The target is Stage II sporulation protein P from Paenibacillus, possibly a single domain of it.

Target sequence: MHDNIEYLIDIHRDSQGRDKTTVQHNNLNYAQVYFVVGTNNPNWEKNMKFDERIQKGLNDKVPDLSKGIYTKDSASGDGDYNQALSTNSALIEIGGVENNLEESYRTITVLAEVIQEIWLEDNDLINT

Starting minibinder sequence: QTEEEIRNMIFDALLEVFLKVVELDKRGYTPKTQIVIRKNPDGDLEIDTEVTALNGGEAEIFR

A model of the two together, with the target as the first chain:
């Protein structure tokens, strides 16, 4: 019964080098992503499920594009606050400090496709 | 709003925010970002972005 579906997305970049943040698919490099869920939030299990929907979409298109979904307790306040406001909230780490713009663009392209697909599904636009 | 328009709006928002995160990281700031994707009253997708940064407790807003 939620006519005004709302997604909250927080974007970060990992500090690790490209050997930890890069995957190759069809001879193209992609900046890998991962998700962080703060378990201090009362809705953290629903946040986890939202991350899982995005991760599945990513990995279906580019194997291993998502490295996983990681939980943290005692997270610093700003990220926790956003996740507590919405069940459709995701904190996404996109690539690392050594990933170039081209491989990051590639990943963001795939991510946008996945989020669009989730949006269309959630707004009942696929089966009108 | 077409499916291609929706995807392009989402892509543009993600890229805009990502590039600001990269730039702020280079300047030594800790970025705080929020992308809100919602359905407006007309039934269309609407996106709002905000990027702020903390440097020693001082906040800046980047648009």
């Amino acid at each position: 019964m939620h006519d005004n579906i709302e997604y909250l997305i927080d974007i970060h970049r990992d500090s690790q080098g490209r050997d930890k943040t890069t995957v190759q698919h069809n001879n193209l490099n992609y900046a890998q992503v991962y998700f962080v869920v703060g378990t201090n939030n009362p809705n953290w299990e629903k946040n986890m499920k939202f991350d899982e929907r995005i991760q599945k979409g990513l990995n279906d298109k580019v194997p291993d594009l998502s490295k996983g979904i990681y939980t943290k307790d005692s997270a610093s306040g700003d990220g926790d606050y956003n996740q507590a406001l919405s069940t459709n909230s995701a904190l996404i780490e996109i690539g690392g400090v050594e990933n170039n713009l081209e491989e990051s663009y590639r990943t963001i392209t795939v991510l946008a496709e996945v989020i669009q697909e989730i949006w269309l599904e959630d707004n009942d636009l696929i089966n009108t | 709003q077409t499916e291609e328009e929706i995807r392009n709006m989402i892509f543009d928002a993600l890229l805009e925010v990502f590039l600001k995160v990269v730039e702020l990281d280079k300047r030594g700031y800790t970025p705080k970002t929020q992308i809100v994707i919602r359905k407006n009253p007309d039934g269309d997708l609407e996106i709002d972005t905000e990027v702020t940064a903390l440097n020693g407790g001082e906040a800046e807003i980047f648009r």

All structures and binding changes described here are computational predictions, not experimental observations.

The first mutant is Val22Glu + Thr33Gly + Arg38Leu + Leu45Tyr. In the binder's first strand, Thr33 hydrogen-bonds to target Asp10 and the backbone of Ile11, while Arg38 rests on target Glu6. Val22, in the helix, touches target Arg13, and Leu45, in the second strand, meets target Trp119. This mutant scores below the starting design, which remains the parent sequence. Glu22 gains a salt bridge and Tyr45 gains hydrogen bonds, but Gly33 loses the bond to target Asp10 and the helix sheds some packing. These losses may outweigh the new polar contacts.

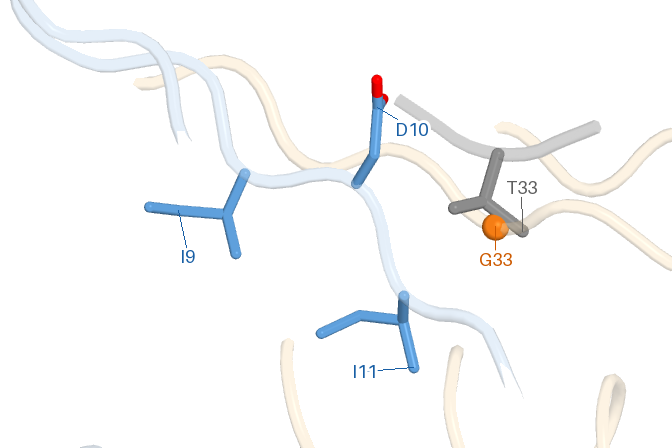
Thr33Gly beside target Ile9, Asp10 and Ile11, with the old side chain in gray, the new one in orange and target residues in blue. Throughout, dashed lines are the polar contacts of just the one model drawn; the text goes by what most predictions agree on, which may be fewer bonds.

Ile35Val + Leu45Ile alters the strand residue that pairs with the backbone of target Ile9, along with the leucine on target Trp119. The pair is predicted to be neutral and is not kept. Both interactions survive, and Val35 also packs against target Ile9. Valine, like isoleucine, branches at the beta carbon, a shape that suits strands.

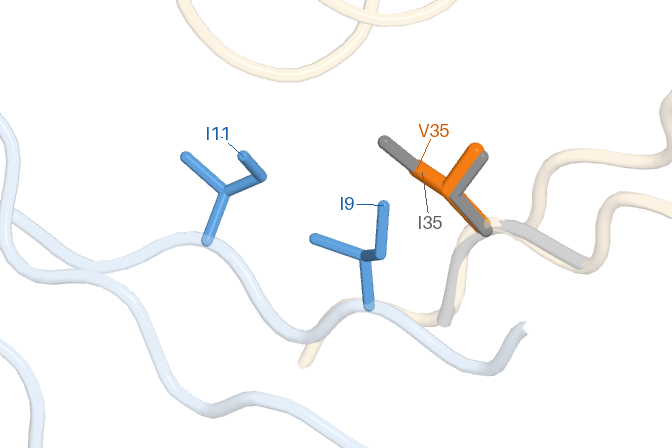
Ile35Val with target Ile9 and Ile11.

Next comes Phe18Tyr + Pro31His + Ile35Trp + Val36Tyr. The helix's Phe18 sits among target Ile11, Ile94, Ser104 and Ile108. Along the strand, Pro31 grazes target His12, Ile35 pairs with target Ile9, and Val36 covers target Glu6 and Leu8. The mutant scores far below the parent sequence. Tyr18 adds a hydrogen bond to target Ser104, but the strand now carries bulky rings at 35 and 36, and binder Thr33 loses its bond to target Asp10. Crowding along the strand is a plausible cause.

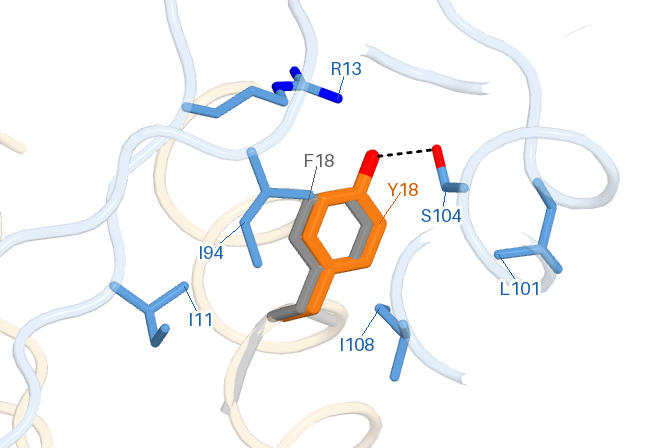
Phe18Tyr among target Ile11, Arg13, Ile94, Leu101, Ser104 and Ile108.

Phe18Leu + Ile35Glu + Ile37Val + Leu54Val changes the same helix ring, the strand residues paired with target Ile9 and Tyr7, and a leucine with no lasting target contact. It is predicted to diminish binding. The backbone pairing holds, but Leu18 no longer reaches target Ile11 or Ser104, and Glu35 brings a charge into nonpolar surroundings. Either could be costly.

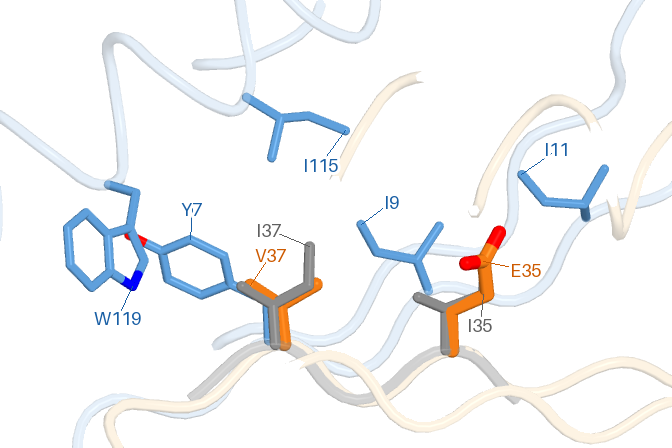
Ile37Val and Ile35Glu near target Tyr7, Ile9, Ile11, Ile115 and Trp119.

Glu3Tyr + Ile6Met + Phe11Leu + Val22Ala lies wholly in the helix. Glu3 touches target Gln116 and Leu120, Ile6 touches target Gln116 and Trp119, Phe11 covers target Ile108, Thr109 and Ala112, and Val22 meets target Arg13. The mutant scores level with the parent sequence, which stays. Tyr3 and Leu11 keep the old partners, Met6 shifts to target Leu120, and Ala22 largely lets go. Position 11 apparently does not need a ring.

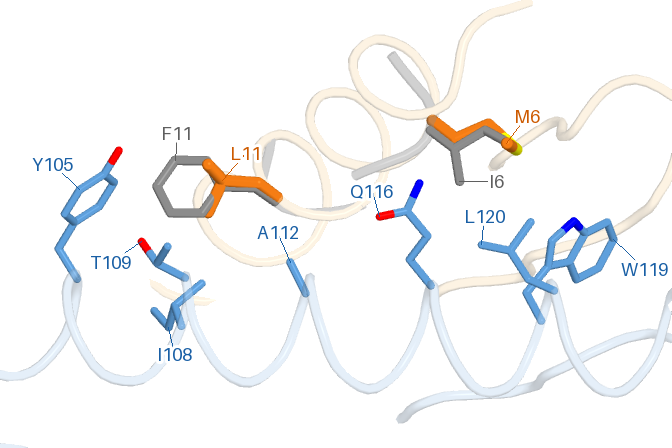
Phe11Leu and Ile6Met with target Tyr105, Ile108, Thr109, Ala112, Gln116, Trp119 and Leu120.

In Ile10Val + Arg38Phe, the outgoing isoleucine lies against target Ala112, Ile115 and Gln116, and the arginine against target Glu6. Binding is predicted to be unchanged, and neither mutation is retained. Val10 gives up target Gln116 but holds the nonpolar partners, which seems sufficient. Phe38 still rests on target Glu6, suggesting that a positive charge is dispensable there.

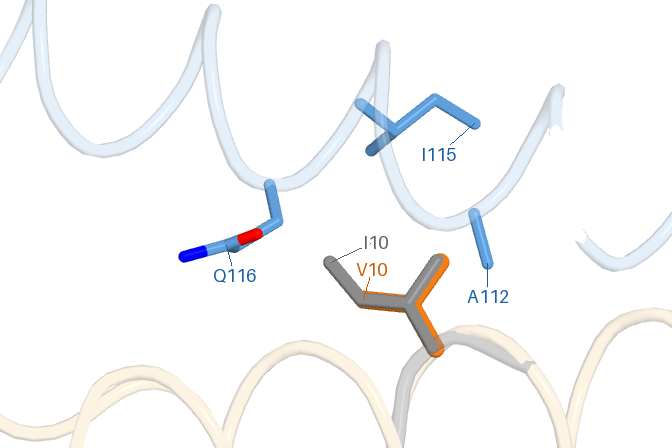
Ile10Val facing target Ala112, Ile115 and Gln116.

Arg7Gly + Leu14Val shortens two helix residues. Arg7 lies along target Glu113 and Gln116, while Leu14 reaches target Ile108, Leu111, Ala112 and Ile115. The prediction is neutral, so the parent sequence stands. Gly7 makes almost no contact, and Val14 keeps only target Ile108. The contacts do not explain why so much lost packing costs so little.

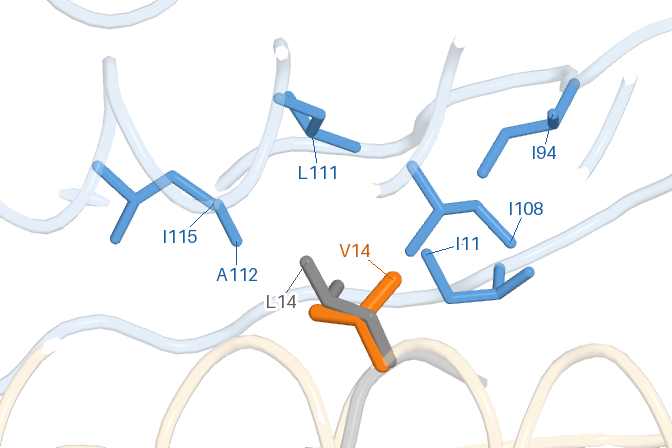
Leu14Val with target Ile11, Ile94, Ile108, Leu111, Ala112 and Ile115.

Consider now Glu3Lys + Gln34Leu. Glu3 has a backbone hydrogen bond to target Gln116 and touches target Leu120, while the strand's Gln34 only brushes target Leu8, Ile9 and Asn82. This mutant is predicted to boost binding and becomes the parent sequence. Lys3 preserves the old contacts, Leu34 settles on target Leu8, and binder Ile35 now packs on target Ile9. Added nonpolar contact may help, as may a positive charge near the target's acidic C-terminal stretch, but the two mutations cannot be separated.

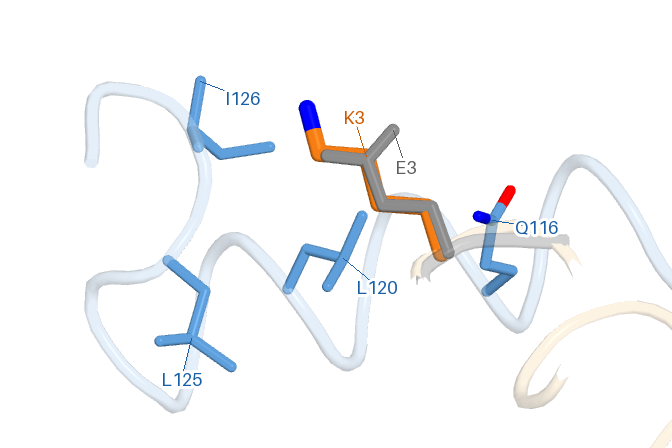
Glu3Lys near target Gln116, Leu120, Leu125 and Ile126.

Lys39Arg + Leu54Thr follows. At the end of the first strand, Lys39 lies on target Trp119 and hydrogen-bonds to target Asn123; Leu54 has no stable partner. The mutant scores about the same as the parent sequence and is set aside. Arg39 keeps the lysine's contacts and adds a backbone bond to target Ile5, while Thr54 stays out of the interface. The two long, basic side chains appear interchangeable here.

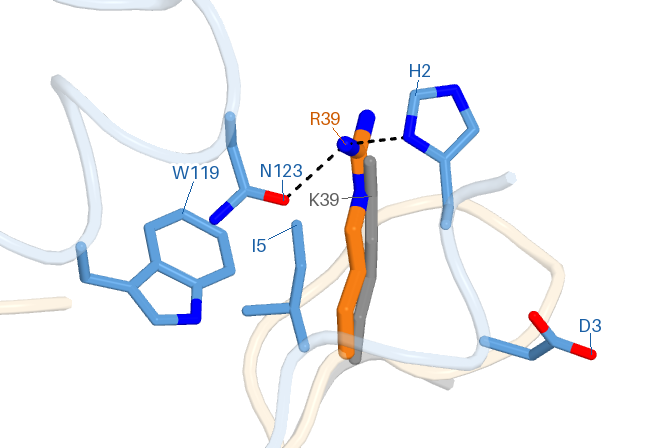
Lys39Arg with target His2, Asp3, Ile5, Trp119 and Asn123.

Ile6Met + Arg7Phe + Phe18Trp + Asp25Ala spans the helix. Ile6 and Arg7 flank target Gln116, Phe18 occupies the pocket by target Ile94 and Ile108, and Asp25 forms a salt bridge with target Arg13. Together the mutations are predicted to be neutral, and none is carried forward. Met6 and Phe7 find neighboring surfaces, Trp18 extends to target Leu101, and Ala25 loses the bridge. The pocket seems to accept a larger ring, and the bridge is either minor or compensated.

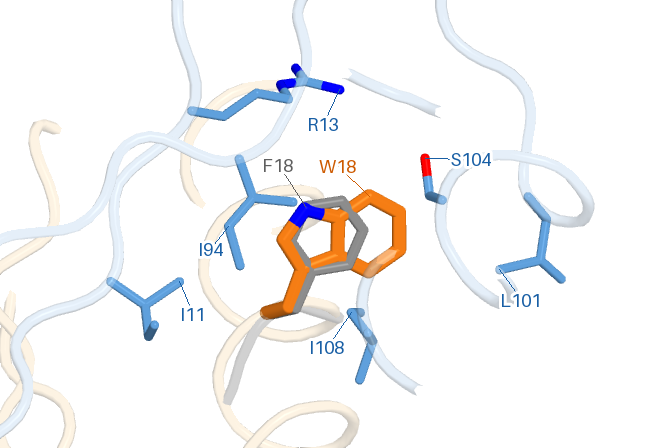
Phe18Trp among target Ile11, Arg13, Ile94, Leu101, Ser104 and Ile108.

Thr33Met + Lys39Gly changes both ends of the paired strand, where Thr33 bonds to target Asp10 and Ile11, and Lys39 engages target Trp119 and Asn123. The mutant is predicted to be strongly deleterious. Met33 packs on target Ile11 but drops the bond to Asp10, and Gly39 is left with a backbone bond to target Ile5. Removing side-chain anchors at both ends probably loosens the strand.

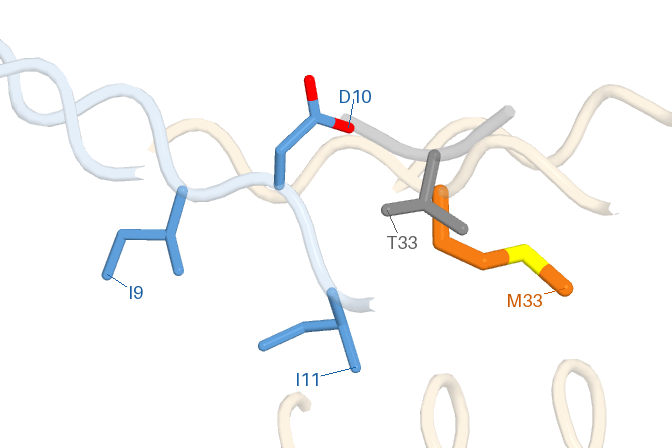
Thr33Met beside target Ile9, Asp10 and Ile11.

With Arg7Thr + Leu19Trp, the helix exchanges the arginine on target Glu113 and Gln116 and a leucine that only skims target Leu101. The result scores below the parent sequence. Thr7 gains a hydrogen bond to target Gln116, but binder Lys3 loses its own, binder Phe11 leaves target Ala112, and Trp19 finds no lasting partner. Since position 7 has accepted glycine and phenylalanine, the tryptophan is a suspect, though threonine also fits poorly in helices.

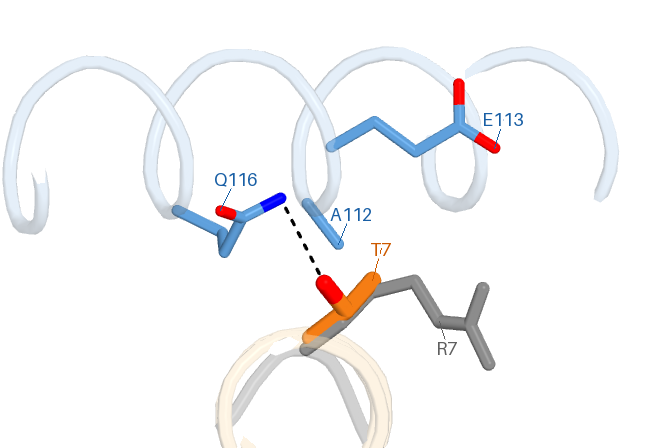
Arg7Thr against target Ala112, Glu113 and Gln116.

In Leu34Ala + Val36Gln + Pro41Glu + Leu45Ala, Leu34 and Val36 start out on target Leu8, Leu45 on target Trp119, and Pro41 in a loop without regular contact. No appreciable change in binding is predicted, and the parent sequence is retained. Ala34 scarcely reaches target Leu8, Gln36 hydrogen-bonds to target Glu6, and Ala45 still meets the tryptophan. These positions look permissive, which cautions against crediting Leu34 alone for the earlier gain.

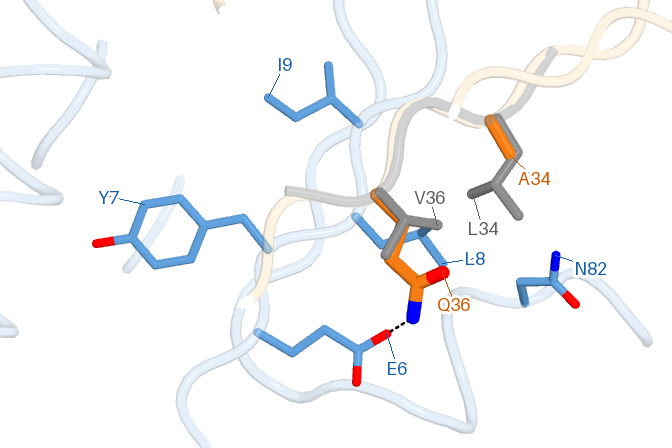
Val36Gln and Leu34Ala with target Glu6, Tyr7, Leu8, Ile9 and Asn82.

Take Leu14Lys + Leu19Met + Asp25Lys + Ile35Leu. Leu14 nestles against target Ile108, Leu111 and Ala112, Leu19 lies near target Leu101, Asp25 pairs with target Arg13, and Ile35 adjoins target Ile9. This combination is predicted to diminish binding sharply. Lys14 sits among target Ile11, Leu111 and Ile115, and Lys25 trades the salt bridge for a bond to the arginine's backbone. Met19 touches target Leu101, and Leu35 shifts its packing to target Ile11. Burying a charge at 14 is a likely cost, perhaps compounded by like charges meeting at 25.

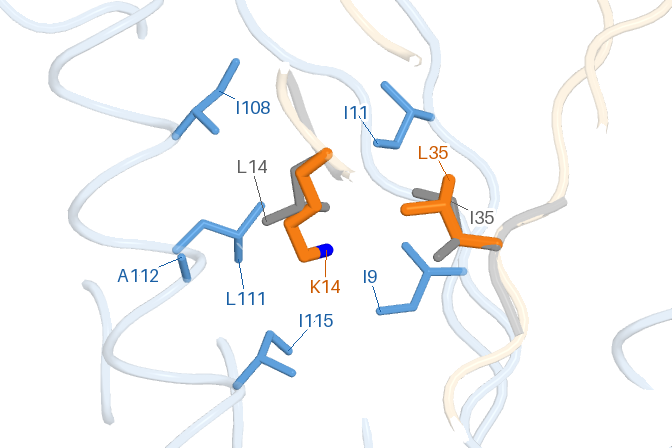
Leu14Lys and Ile35Leu with target Ile9, Ile11, Ile108, Leu111, Ala112 and Ile115.

Lys3Arg + Phe11Met + Thr33Asn + Ile37Glu involves helix and strand alike. Lys3 contacts target Gln116 and Leu120, Phe11 covers the surface around target Ile108, Thr33 bonds to target Asp10 and Ile11, and Ile37 lies on target Tyr7. The mutant is predicted to be deleterious. Yet all four positions keep their partners, and Arg3 adds hydrogen bonds to the target's C-terminal backbone. Binder Leu15 does lose target Ile108, but the contacts explain little; a charge at 37, beside an aromatic ring, may be the problem.

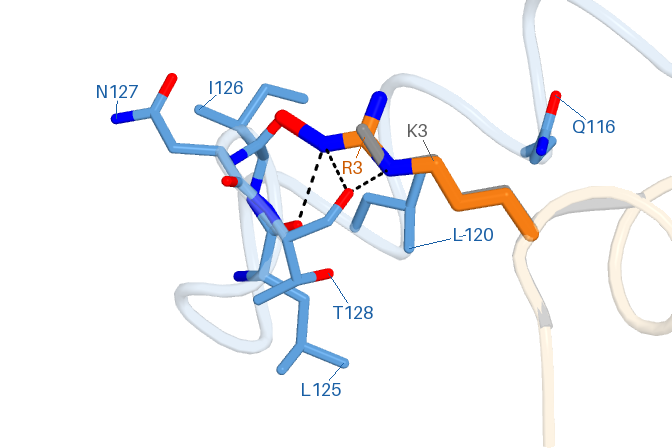
Lys3Arg near target Gln116, Leu120, Leu125, Ile126, Asn127 and Thr128.

Leu15Glu + Arg38Gly replaces a helix leucine on target Tyr105 and Ile108 and the strand arginine on target Glu6. It scores on a par with the parent sequence and is not adopted. Glu15 keeps target Tyr105, Gly38 hardly touches anything, and binder Leu19 picks up target Leu101 and Tyr105. Position 15 probably lies at the rim, where a charge can reach water.

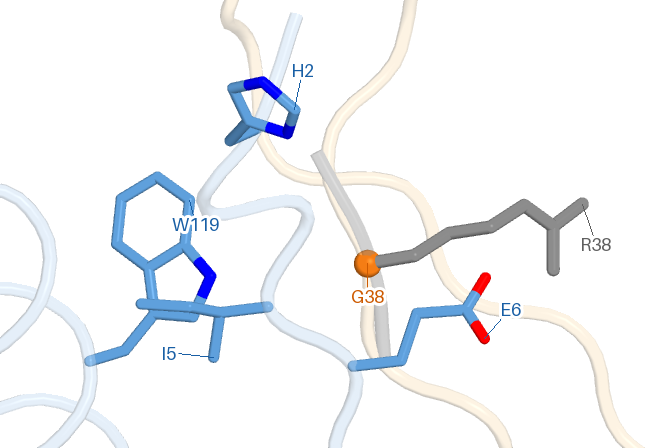
Arg38Gly with target His2, Ile5, Glu6 and Trp119.

Next is Ile10Tyr + Val21Phe + Ile37Val + Arg38Val. Ile10 faces target Ala112, Ile115 and Gln116, Val21 lightly touches target Ile11 and Arg13, and Ile37 and Arg38 lie on target Tyr7 and Glu6 respectively. The mutant falls below the parent sequence in score. Tyr10 reaches target Trp119, and Phe21 meets target His12 and Arg13. Backbone pairing with target Tyr7 passes from position 37 to 38, and binder Thr33 loses target Asp10. The strand appears to slip out of register, possibly pushed by the new rings.

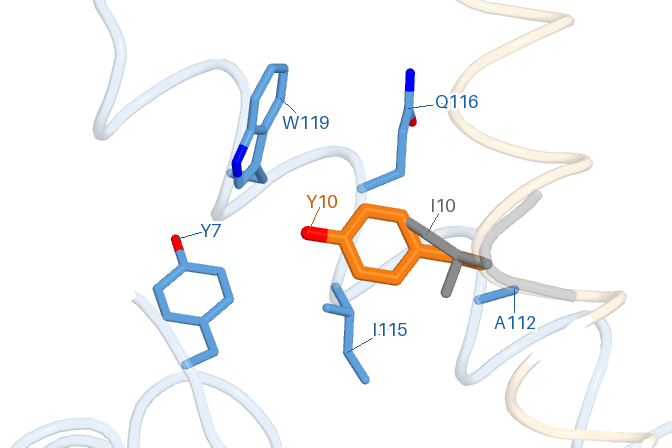
Ile10Tyr with target Tyr7, Ala112, Ile115, Gln116 and Trp119.

Phe18Tyr + Asp25Glu + Pro31Val + Lys39Arg revisits the ring by target Ser104, the salt bridge to target Arg13, the proline near target His12 and the lysine on target Trp119. It is predicted to be beneficial, and all four mutations enter the parent sequence. Tyr18 hydrogen-bonds to target Ser104, Glu25 keeps the bridge, Val31 remains marginal, and Arg39 bonds to the backbone of target Ile5. The hydroxyl is an appealing explanation, though it is not tested alone. Its presence here suggests that the earlier Tyr18 mutant suffered from its other mutations.

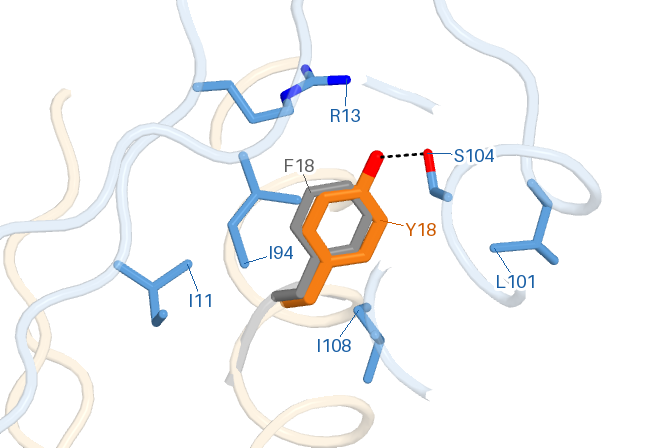
Phe18Tyr with target Ile11, Arg13, Ile94, Leu101, Ser104 and Ile108.

In Lys3Asn + Phe11Leu + Leu15Met + Val31Leu, Lys3 begins with hydrogen bonds to target Gln116, Ile126 and Thr128. Phe11 and Leu15 share target Ile108, and Val31 just reaches target His12. The predicted effect is neutral, leaving the parent sequence in place. Asn3 loses the bonds to target Ile126 and Thr128, Leu11 and Met15 preserve the nonpolar packing, and Leu31 stays peripheral. Bonds to the target's tail seem to matter little.

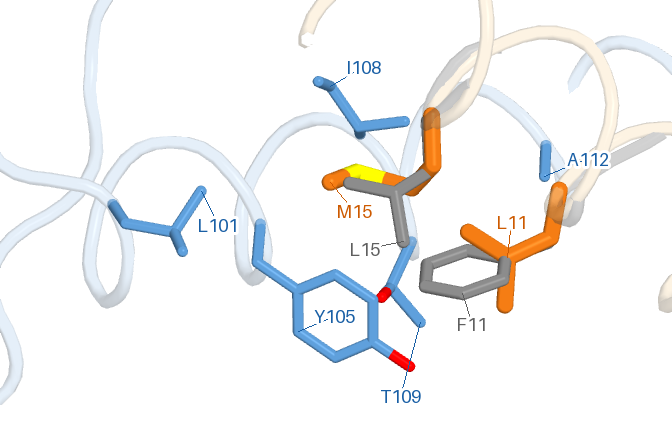
Phe11Leu and Leu15Met with target Leu101, Tyr105, Ile108, Thr109 and Ala112.

The best design carries Glu3Lys + Phe18Tyr + Asp25Glu + Pro31Val + Gln34Leu + Lys39Arg. It scores above the starting design, and its interface is predicted with confidence.

Final sequence: QTKEEIRNMIFDALLEVYLKVVELEKRGYTVKTLIVIRRNPDGDLEIDTEVTALNGGEAEIFR

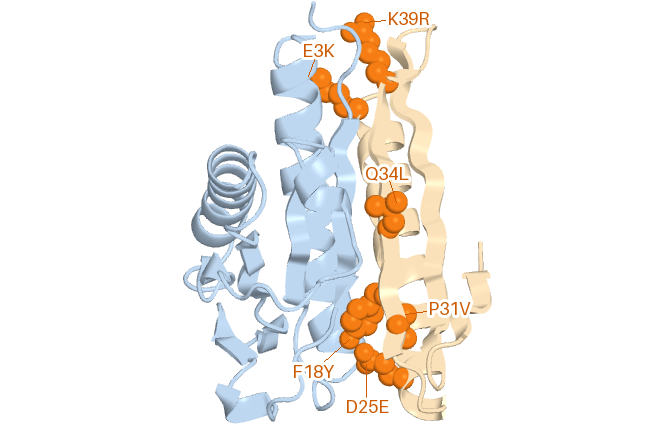
The final complex, with the target in pale blue, the binder in pale orange and side chains that differ from the start as orange spheres.

Against this target, the predictions favor a binder that pairs a strand with target residues 5 to 11 and lays a helix across target Ile108, Ala112 and Ile115. The strand fares best with threonine at 33, a beta-branched hydrophobic residue at 35, isoleucine at 37, and lysine or arginine at 39 against target Trp119 and Asn123. The helix favors modest aliphatic residues at 10 and 14, a hydrophobic one at 11, and an aromatic ring at 18, with tyrosine able to bond to target Ser104. An acid at 25 complements target Arg13 but appears optional, and binder positions 3, 15, 34, 38 and 45 allow variety.

The predictions disfavor charges at binder positions 14, 35 and 37, lysine at 25, bulky rings at 10 and 35, and loss of the strand's end anchors. Because every mutant combines mutations, these preferences are inferences, but they suggest that added contacts count for little unless the strand pairing and the nonpolar core are preserved.